Side-chain replacements in an antibody Fv against a cyanovirin-N domain protein

The target is a cyanovirin-N domain-containing protein from Aspergillaceae: MAFHKSSQNITLKDNHILTGNCRTRKNAWLYSEIDLNKYLGNVNGKFHWGDNSFTKSASQVHLALEGGEGRPMLHAQLNDRHGGVQSASVDLGESIRNEGGELVFRPVGS

The starting Fv, numbered sequentially along each chain, is: VH: QVQLVQSGAEVKKPGASVKVSCKAFGYTSFSYLLHWVRQAPGQGLEWVGWINMKFGNTNYAQKFQGRVTMTRDTSISTAYMELSRLRSDDTAVYYCARERRREPPKGIWGQGTMVTVSS VL: DIQMTQSPSSVSASVGDRVTIACRASESIEKYVNWYQQRPGKAPQLLIYAASTLESGVPSRFSGSGSGTDFTLTINSLQPEDFATYYCQQSDTERDTFGGGTKLEIK

Modelled complex:
């Protein structure tokens, strides 16, 4: 299940902690956090799942809930390999799931 | 370390009510479901219901609807289960149990509270 | 509500034996099964969650398997402390349901 469809109060804390009140299979809401720096990195100015520590080379980090369904888009200015910066975004729903009221990382194809 | 400590044994007459408490130690988050489970002497486990410790909403097993009330007081980290209109077949050990979460990764049970209903 | 049928209701075994306990759900519960151990006079303790994942501190001689409706708990090389009652529990729906229990006794 896409986590944004089963979660409320989705926020970003300290530029790398995704938080939300996540619905369980018992139809209850439980607070959960996941540290995106464990799973998301910067490769030449683009977000890359399976890497880490994206905030070390990022600025203007923010979360936006976009579109009619509130898709959780992470935005940042990411340093590239040429001394510049790139405007980058990633849909956190690509690899973050709500499992039983807990936010977890599930790599694509898992 | 998370620990659940329950109130002491109770002896009640049919028709009375009982309120059992369950105090949580070593866990500062209230973001979990706390279950109540009972076990009559020599019998298996029977689920009574759960309470969301953060938001206070509940879900009860059908057979207890109308007789059980689960509450909590977050200021003292304590949950309560009250069972009314007691009858002899309510005699059981009543356990509270925290539903497992990934962080901290521990599901734990209280020590149990014996409730005896006798005429 | 989902019924959980546990078998056998009791089993006699010796230290060192391998024991398998079965649990069947009345409808699919995917992997949302927990297994508990209850020693005489003690509260139950969680052994396995999500059908096959061991709780922290549980010896590796315990294992769980299954998905959908049919689940098993296996204890390899029984130890004296393993003589207890075992319960399965579904945790897939709003209301939990326990199996009837399996009492594991020393032969």
């Amino acid at each position: 299940m896409a986590f944004h469809k089963s979660s409320q109060n989705i926020t970003l804390k300290d530029n790398h902690i995704l938080t939300g009140n996540c619905r369980t299979r018992k139809n209850a809401w439980l607070y959960s956090e996941i540290d995106l720096n464990k799973y998301l990195g910067n490769v030449n100015g683009k977000f890359h799942w399976g890497d880490n520590s994206f905030t070390k080379s990022a600025s203007q980090v923010h979360l936006a809930l976009e579109g009619g369904e509130g898709r959780p888009m992470l935005h940042a200015q990411l340093n590239d390999r040429h001394g510049g910066v790139q405007s980058a975004s990633v849909d956190l729903g690509e690899s973050i799931r709500n499992e039983g009221g807990e936010l977890v990382f599930r790599p694509v194809g898992s | 370390q998370v620990q659940l400590v329950q109130s002491g044994a109770e002896v009640k007459k049919p028709g009375a009510s009982v309120k059992v408490s369950c105090k949580a130690f070593g866990y500062t988050s209230f973001s979990y479901l706390l279950h109540w489970v009972r076990q009559a002497p020599g019998q298996g486990l029977e689920w009574v219901g759960w309470i969301n410790m953060k938001f206070g909403n509940t879900n009860y097993a059908q057979k207890f609807q109308g007789r059980v009330t689960m509450t909590r007081d977050t200021s003292i980290s304590t949950a309560y289960m009250e069972l009314s209109r007691l009858r002899s077949d309510d005699t059981a050990v009543y356990y509270c149990a925290r539903e497992r979460r990934r962080e901290p990764p521990k599901g734990i049970w209280g020590q149990g509270t014996m409730v005896t209903v006798s005429s | 509500d989902i019924q959980m049928t546990q078998s056998p209701s009791s089993v006699s075994a010796s230290v060192g034996d391998r024991v398998t306990i079965a649990c069947r759900a009345s409808e699919s519960i995917e992997k949302y099964v927990n297994w508990y151990q209850q020693r005489p006079g003690k509260a139950p303790q969680l052994l396995i969650y999500a059908a096959s994942t061991l709780e922290s501190g549980v010896p590796s001689r315990f294992s769980g398997s299954g998905s959908g409706t049919d689940f098993t708990l296996t204890i390899n090389s029984l130890q004296p402390e393993d003589f207890a009652t075992y319960y399965c529990q579904q945790s897939d729906t709003e209301r939990d349901t326990f199996g009837g229990g399996t009492k594991l006794e020393i032969k």

Every structure and binding outcome here is a prediction from modelled complexes, not a measurement.

Does the H:N52L variant bind more tightly than the starting design, our first template? (H: and L: mark the binder's heavy and light chains; target residues have no prefix.)

Prediction: No; binding is expected to be weaker. In CDR-H2, H:N52 hydrogen-bonds to the backbone of W29, on a target strand. Leucine is similar in size but its side chain cannot make that bond, which may be why the variant has no reliable modelled pose.

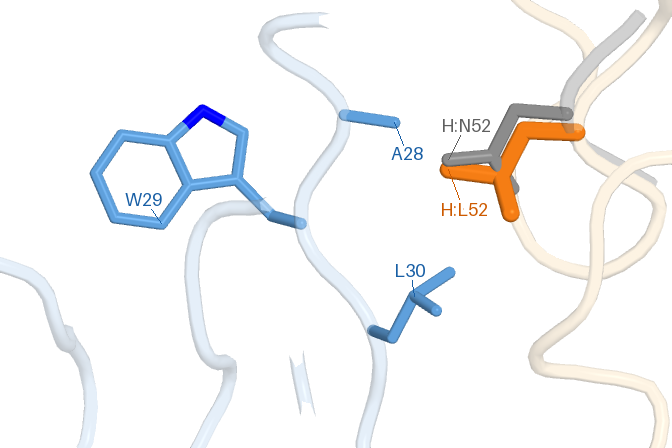
H:N52L beside target A28, W29 and L30, with the old side chain gray, the new one orange and target residues blue. Only one of the repeated predictions is pictured each time, with dashes for its possible hydrogen bonds; some don't hold up in repeat predictions, and the text doesn't count them.

May I ask whether H:R101F is bad news for binding?

Prediction: Yes, it is very bad news for predicted binding. From CDR-H3, H:R101 rests against L30, hydrogen-bonds to the backbones of Y31 and G101, and forms a salt bridge with E102. Phenylalanine could offer packing but none of the polar interactions, and the variant cannot be placed with confidence.

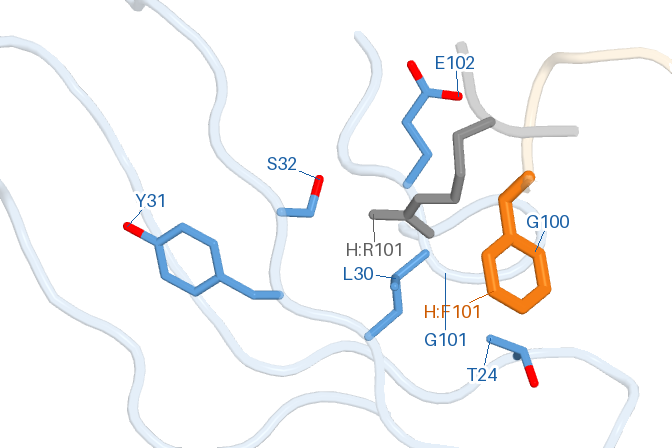
H:R101F near target L30, Y31, G101 and E102.

Can you tell me if H:R102G compromises binding?

Prediction: Yes, modelled binding is severely compromised. This neighbouring arginine pairs with target E99 and E102, lies against E102 and V104, and hydrogen-bonds to E102 through its backbone. Glycine leaves the pose uncertain. Losing the salt bridges and packing probably outweighs any relief from the like charge of nearby R106.

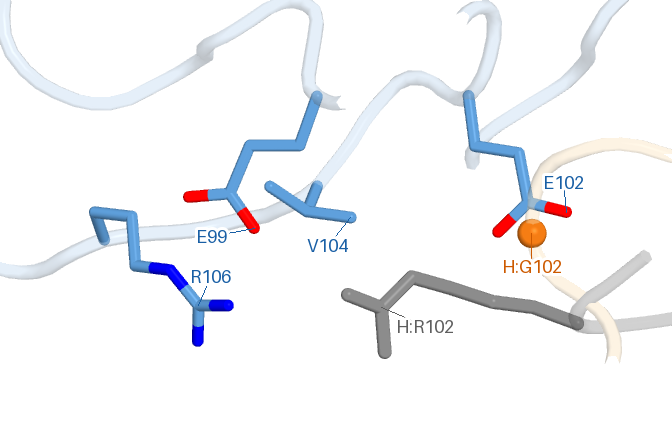
H:R102G overlaid on the template's pose, with target E99, E102, V104 and R106.

What's the likely effect of H:R101E together with L:E94I?

Prediction: Likely a large loss in binding, with no dependable pose. The first replacement puts a negative charge where arginine paired with E102. The second puts a branched hydrophobic residue in CDR-L3, where glutamate lay against K26 and N27. Charge reversal is a plausible cause, but the two effects cannot be separated.

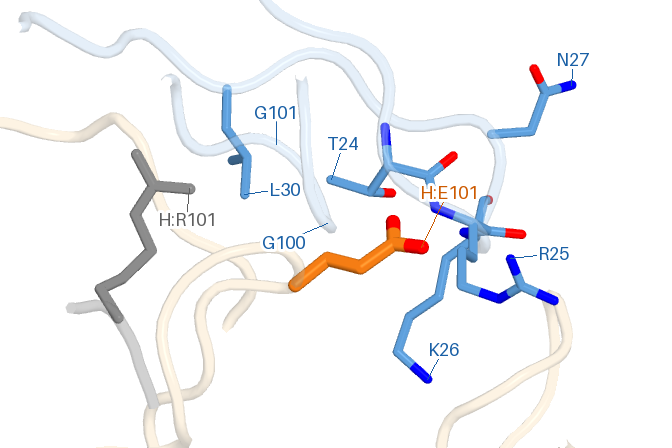
H:R101E overlaid on the template's pose, with target residues including L30, G100 and G101.

What do L:D92S and L:D96R together do to binding?

Prediction: They greatly weaken computed binding. These CDR-L3 aspartates form salt bridges, L:D92 with R25 and L:D96 with K26. The variant removes both acids and adds a positive charge facing a positive target loop, which could explain why no convincing complex emerges.

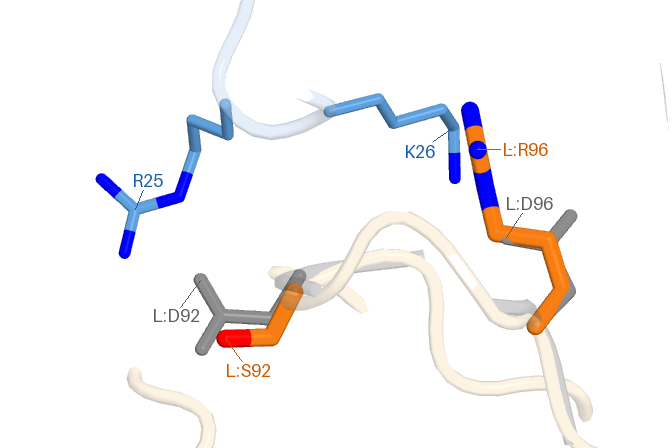
L:D92S and L:D96R overlaid on the template's pose, with target R25 and K26.

Which direction does affinity move with H:R101N?

Prediction: Sharply downward in the model, and the pose is unresolved. Asparagine can form hydrogen bonds, but it is uncharged and probably too short to span L30, Y31 and G101 as arginine does. Polarity alone seems insufficient.

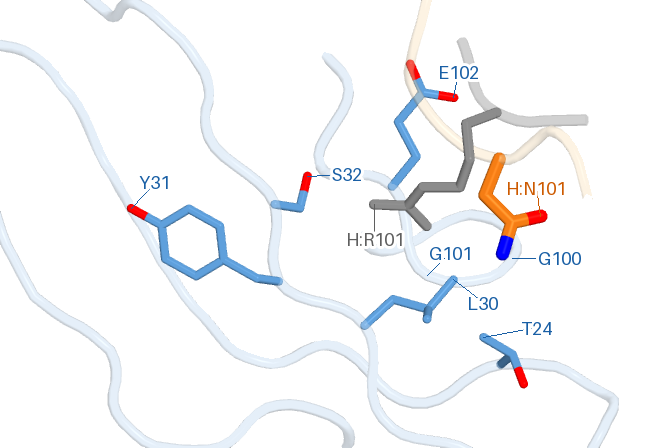
H:R101N near target L30, Y31, G101 and E102.

Does the L:D96L variant bind more tightly than the template?

Prediction: No; predicted binding is far weaker, with no trustworthy placement. This time L:D96 changes alone, to a neutral residue that cannot pair with K26. The result suggests that the lysine needs this acidic partner, or tolerates a hydrophobic neighbour here poorly.

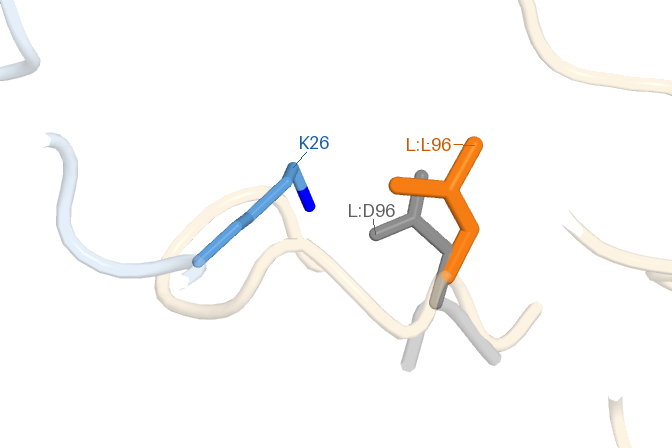
L:D96L overlaid on the template's pose, with target K26.

Would you say that H:K106L combined with L:D92G is bad news for binding?

Prediction: No, it's good news for modelled binding, and this variant becomes the template. Position H:106, in CDR-H3, makes no lasting target contact as either lysine or leucine. Glycine at L:92 gives up the salt bridge and only grazes R25, while the backbone hydrogen bond from L:T93 to K26 also disappears. The contacts do not explain the gain, and neither replacement can be credited alone.

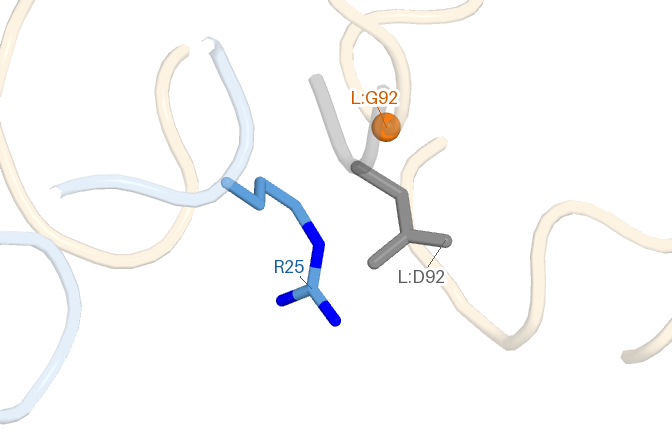
L:D92G beside target R25.

Can you tell me if H:S31L with L:S91W compromises binding?

Prediction: Yes, binding is expected to suffer badly. In CDR-H1, H:S31 sits against Y31 and hydrogen-bonds to its backbone; in CDR-L3, L:S91 now only brushes R25 and K26. With both serines enlarged, the model settles on no clear pose. Crowding at either site or the missing hydroxyl could be responsible.

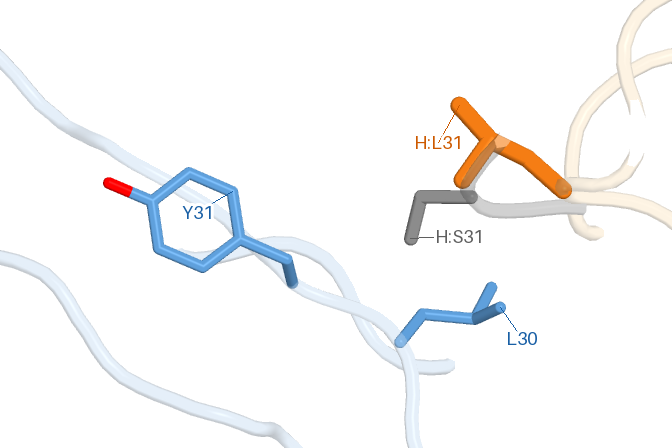
H:S31L beside target L30 and Y31.

What's the likely effect of H:R101Y?

Prediction: Likely a large loss in binding, leaving the pose in doubt. In this template H:R101 lacks its salt bridge to E102, yet still contacts L30 and bonds to the Y31 and G101 backbones. A rigid ring with a hydroxyl presumably cannot reproduce the reach and hydrogen bonding of arginine.

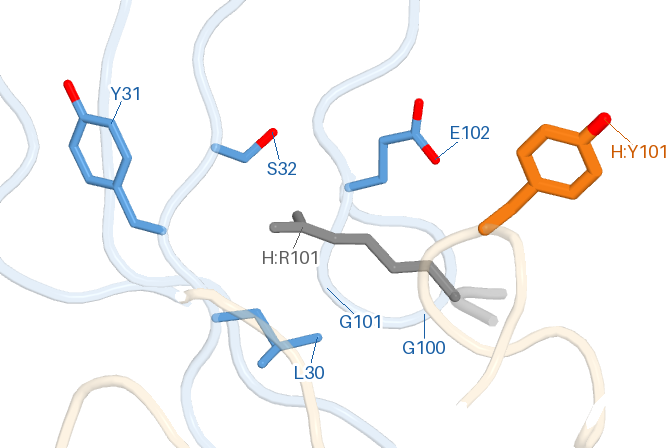
H:R101Y overlaid on the template's pose, with target L30, Y31 and G101.

What does L:E94Y do to binding?

Prediction: It greatly weakens predicted binding. L:E94 fits against K26 and N27 without a salt bridge, whereas the tyrosine variant has no reliable fit. The ring may be too bulky, or the negative charge may matter near this basic loop even without direct pairing.

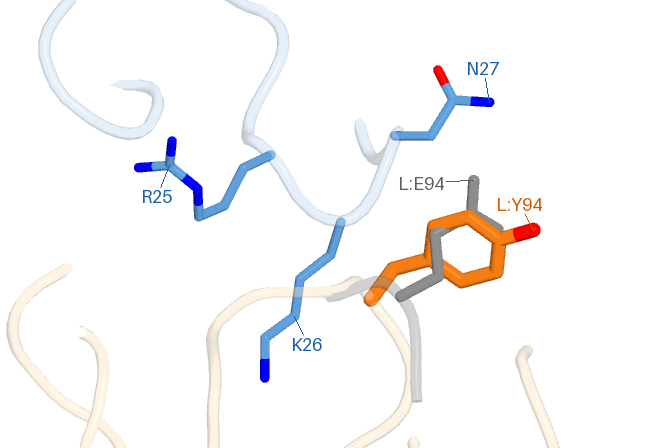
L:E94Y overlaid on the template's pose, with target R25, K26 and N27.

Which direction does affinity move with H:N52L, now on the template carrying H:K106L and L:D92G?

Prediction: Computed affinity moves steeply downward. H:N52 still bonds to the W29 backbone in this template, and leucine again leaves the complex ill-defined. A loss in both backgrounds strengthens the inference that this hydrogen bond matters.

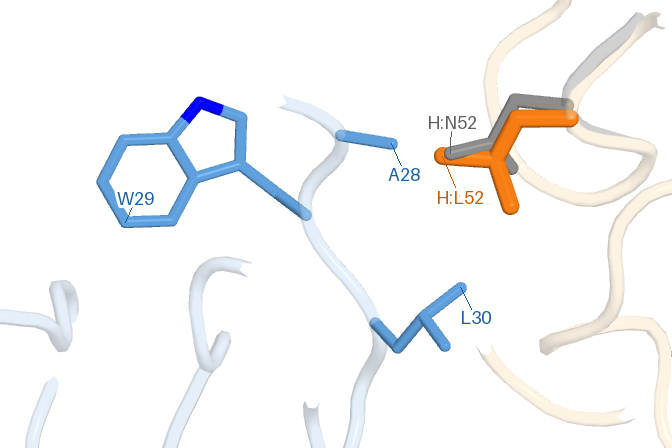
H:N52L overlaid on the template's pose, with target A28, W29 and L30.

Does the variant with H:E99D and L:G92D bind more tightly than the template?

Prediction: No; modelled binding is far weaker and the pose uncertain. In CDR-H3, H:E99 lies against K26 and forms a salt bridge with it. Aspartate keeps the charge but is one carbon shorter, so it may not reach. L:G92D restores the starting residue where glycine skims R25. That aspartate is compatible with the starting pose, which makes H:E99D the likelier cause, though no variant isolates it.

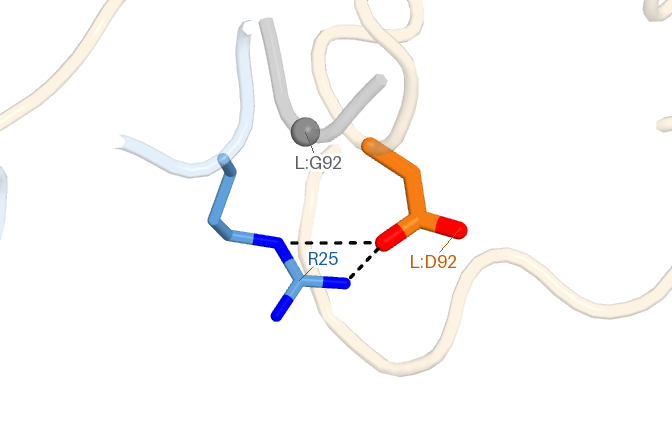
L:G92D beside target R25.

May I ask whether L:E94K is bad news for binding?

Prediction: Yes, it's bad news for expected binding, though less so than tyrosine. Lysine still lies against K26 but loses the contact with N27. Its flexible chain may fit more easily than a ring, while its positive charge probably suits R25 and K26 poorly.

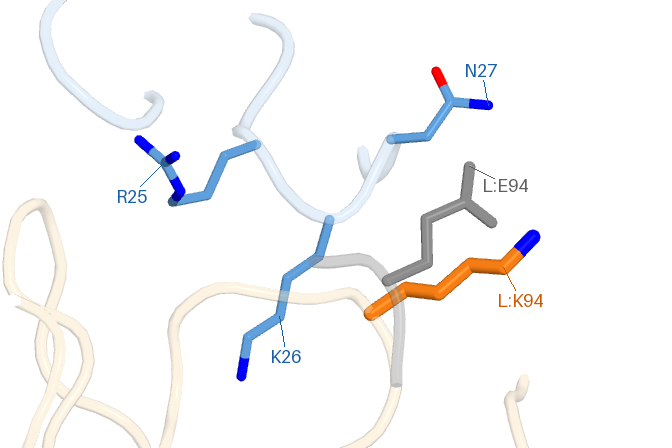
L:E94K beside target R25, K26 and N27.

Can you tell me if H:W50Q compromises binding?

Prediction: Yes, predicted binding is heavily compromised. H:W50, in CDR-H2, covers the small side chain of A28. Glutamine offers much less nonpolar surface, and the variant finds no secure position. The broad ring probably supplies a fit that a slim polar chain cannot.

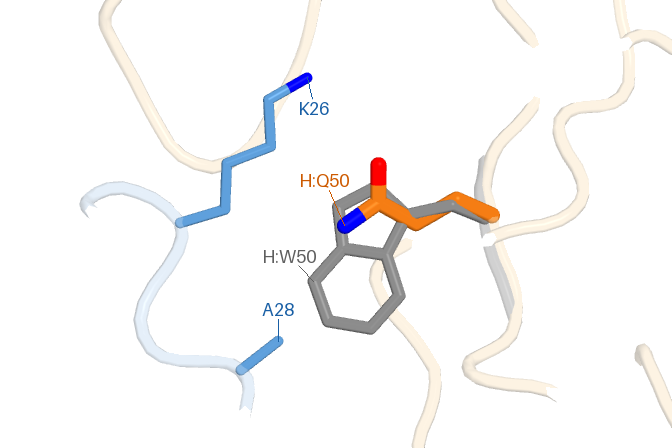
H:W50Q overlaid on the template's pose, with target K26 and A28.

What's the likely effect of H:K54Q?

Prediction: Likely a gain in binding, and the replacement joins the template. In CDR-H2, lysine leans on Y31, whereas glutamine scarcely reaches it. The hydrogen bond from H:S31 to the Y31 backbone is lost too. A positive charge has gone, but the contacts themselves do not account for the improvement.

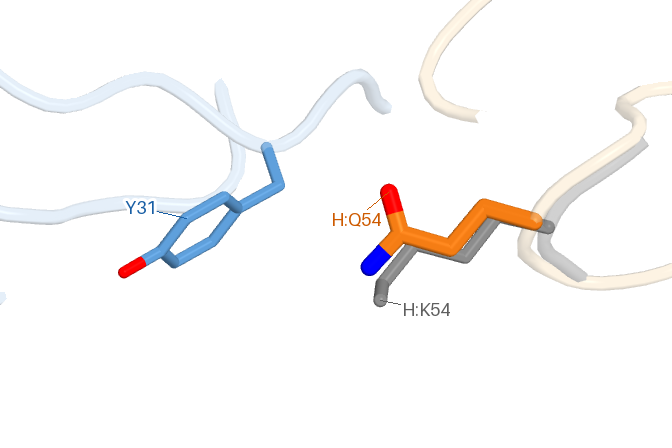
H:K54Q beside target Y31.

What does H:F55D do to binding?

Prediction: It strengthens modelled binding and is kept. In CDR-H2, phenylalanine rests on N21 and W29, while aspartate has only a glancing contact with W29. Its neighbour H:Q54, however, now hydrogen-bonds to N21 and the Y31 backbone and sits against L30. Removing the ring may give that glutamine room to engage the target.

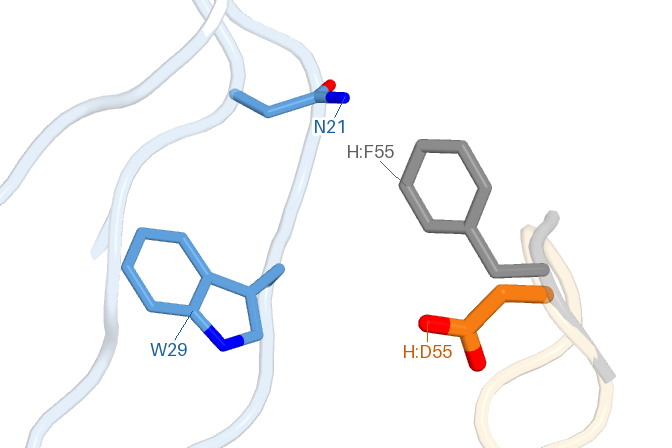
H:F55D beside target N21 and W29.

The best design of the series carries H:K54Q, H:F55D, H:K106L and L:D92G. It has a confidently modelled interface and is predicted to bind far better than the start. Its sequence is: VH: QVQLVQSGAEVKKPGASVKVSCKAFGYTSFSYLLHWVRQAPGQGLEWVGWINMQDGNTNYAQKFQGRVTMTRDTSISTAYMELSRLRSDDTAVYYCARERRREPPLGIWGQGTMVTVSS VL: DIQMTQSPSSVSASVGDRVTIACRASESIEKYVNWYQQRPGKAPQLLIYAASTLESGVPSRFSGSGSGTDFTLTINSLQPEDFATYYCQQSGTERDTFGGGTKLEIK

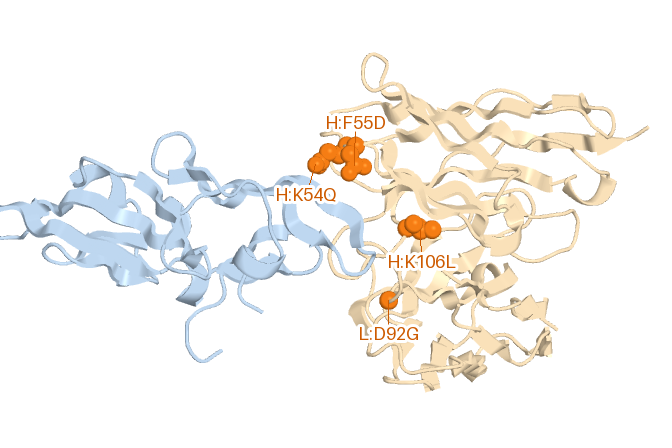
The whole final complex, with the target pale blue, the binder pale orange and side chains that differ from the start as orange spheres.

What, then, does this target want from a binder? Around K26, the predictions favor acids: H:E99 and L:D96 for salt bridges, and L:E94 lying against K26 and N27. R25 is met by L:E30 and L:Y32, and the best design does without an acid at L:92. Nonpolar H:L33 and H:W50 cover K26 and A28.

Along W29 to Y31, the predictions favor side chains that hydrogen-bond to the target's backbone: asparagine at H:52, arginine at H:101, and glutamine at H:54 with aspartate in place of phenylalanine beside it. They also favor arginine at H:102, facing target E99 and E102.

They disfavor leucine at H:52 or L:96, tyrosine or lysine at L:94, and glutamine at H:50. Both arginines are best kept, since glycine at H:102 and every replacement tried at H:101 come with large predicted losses. Shortening H:E99 or enlarging H:S31 and L:S91 also looks risky, although that evidence comes only from paired replacements.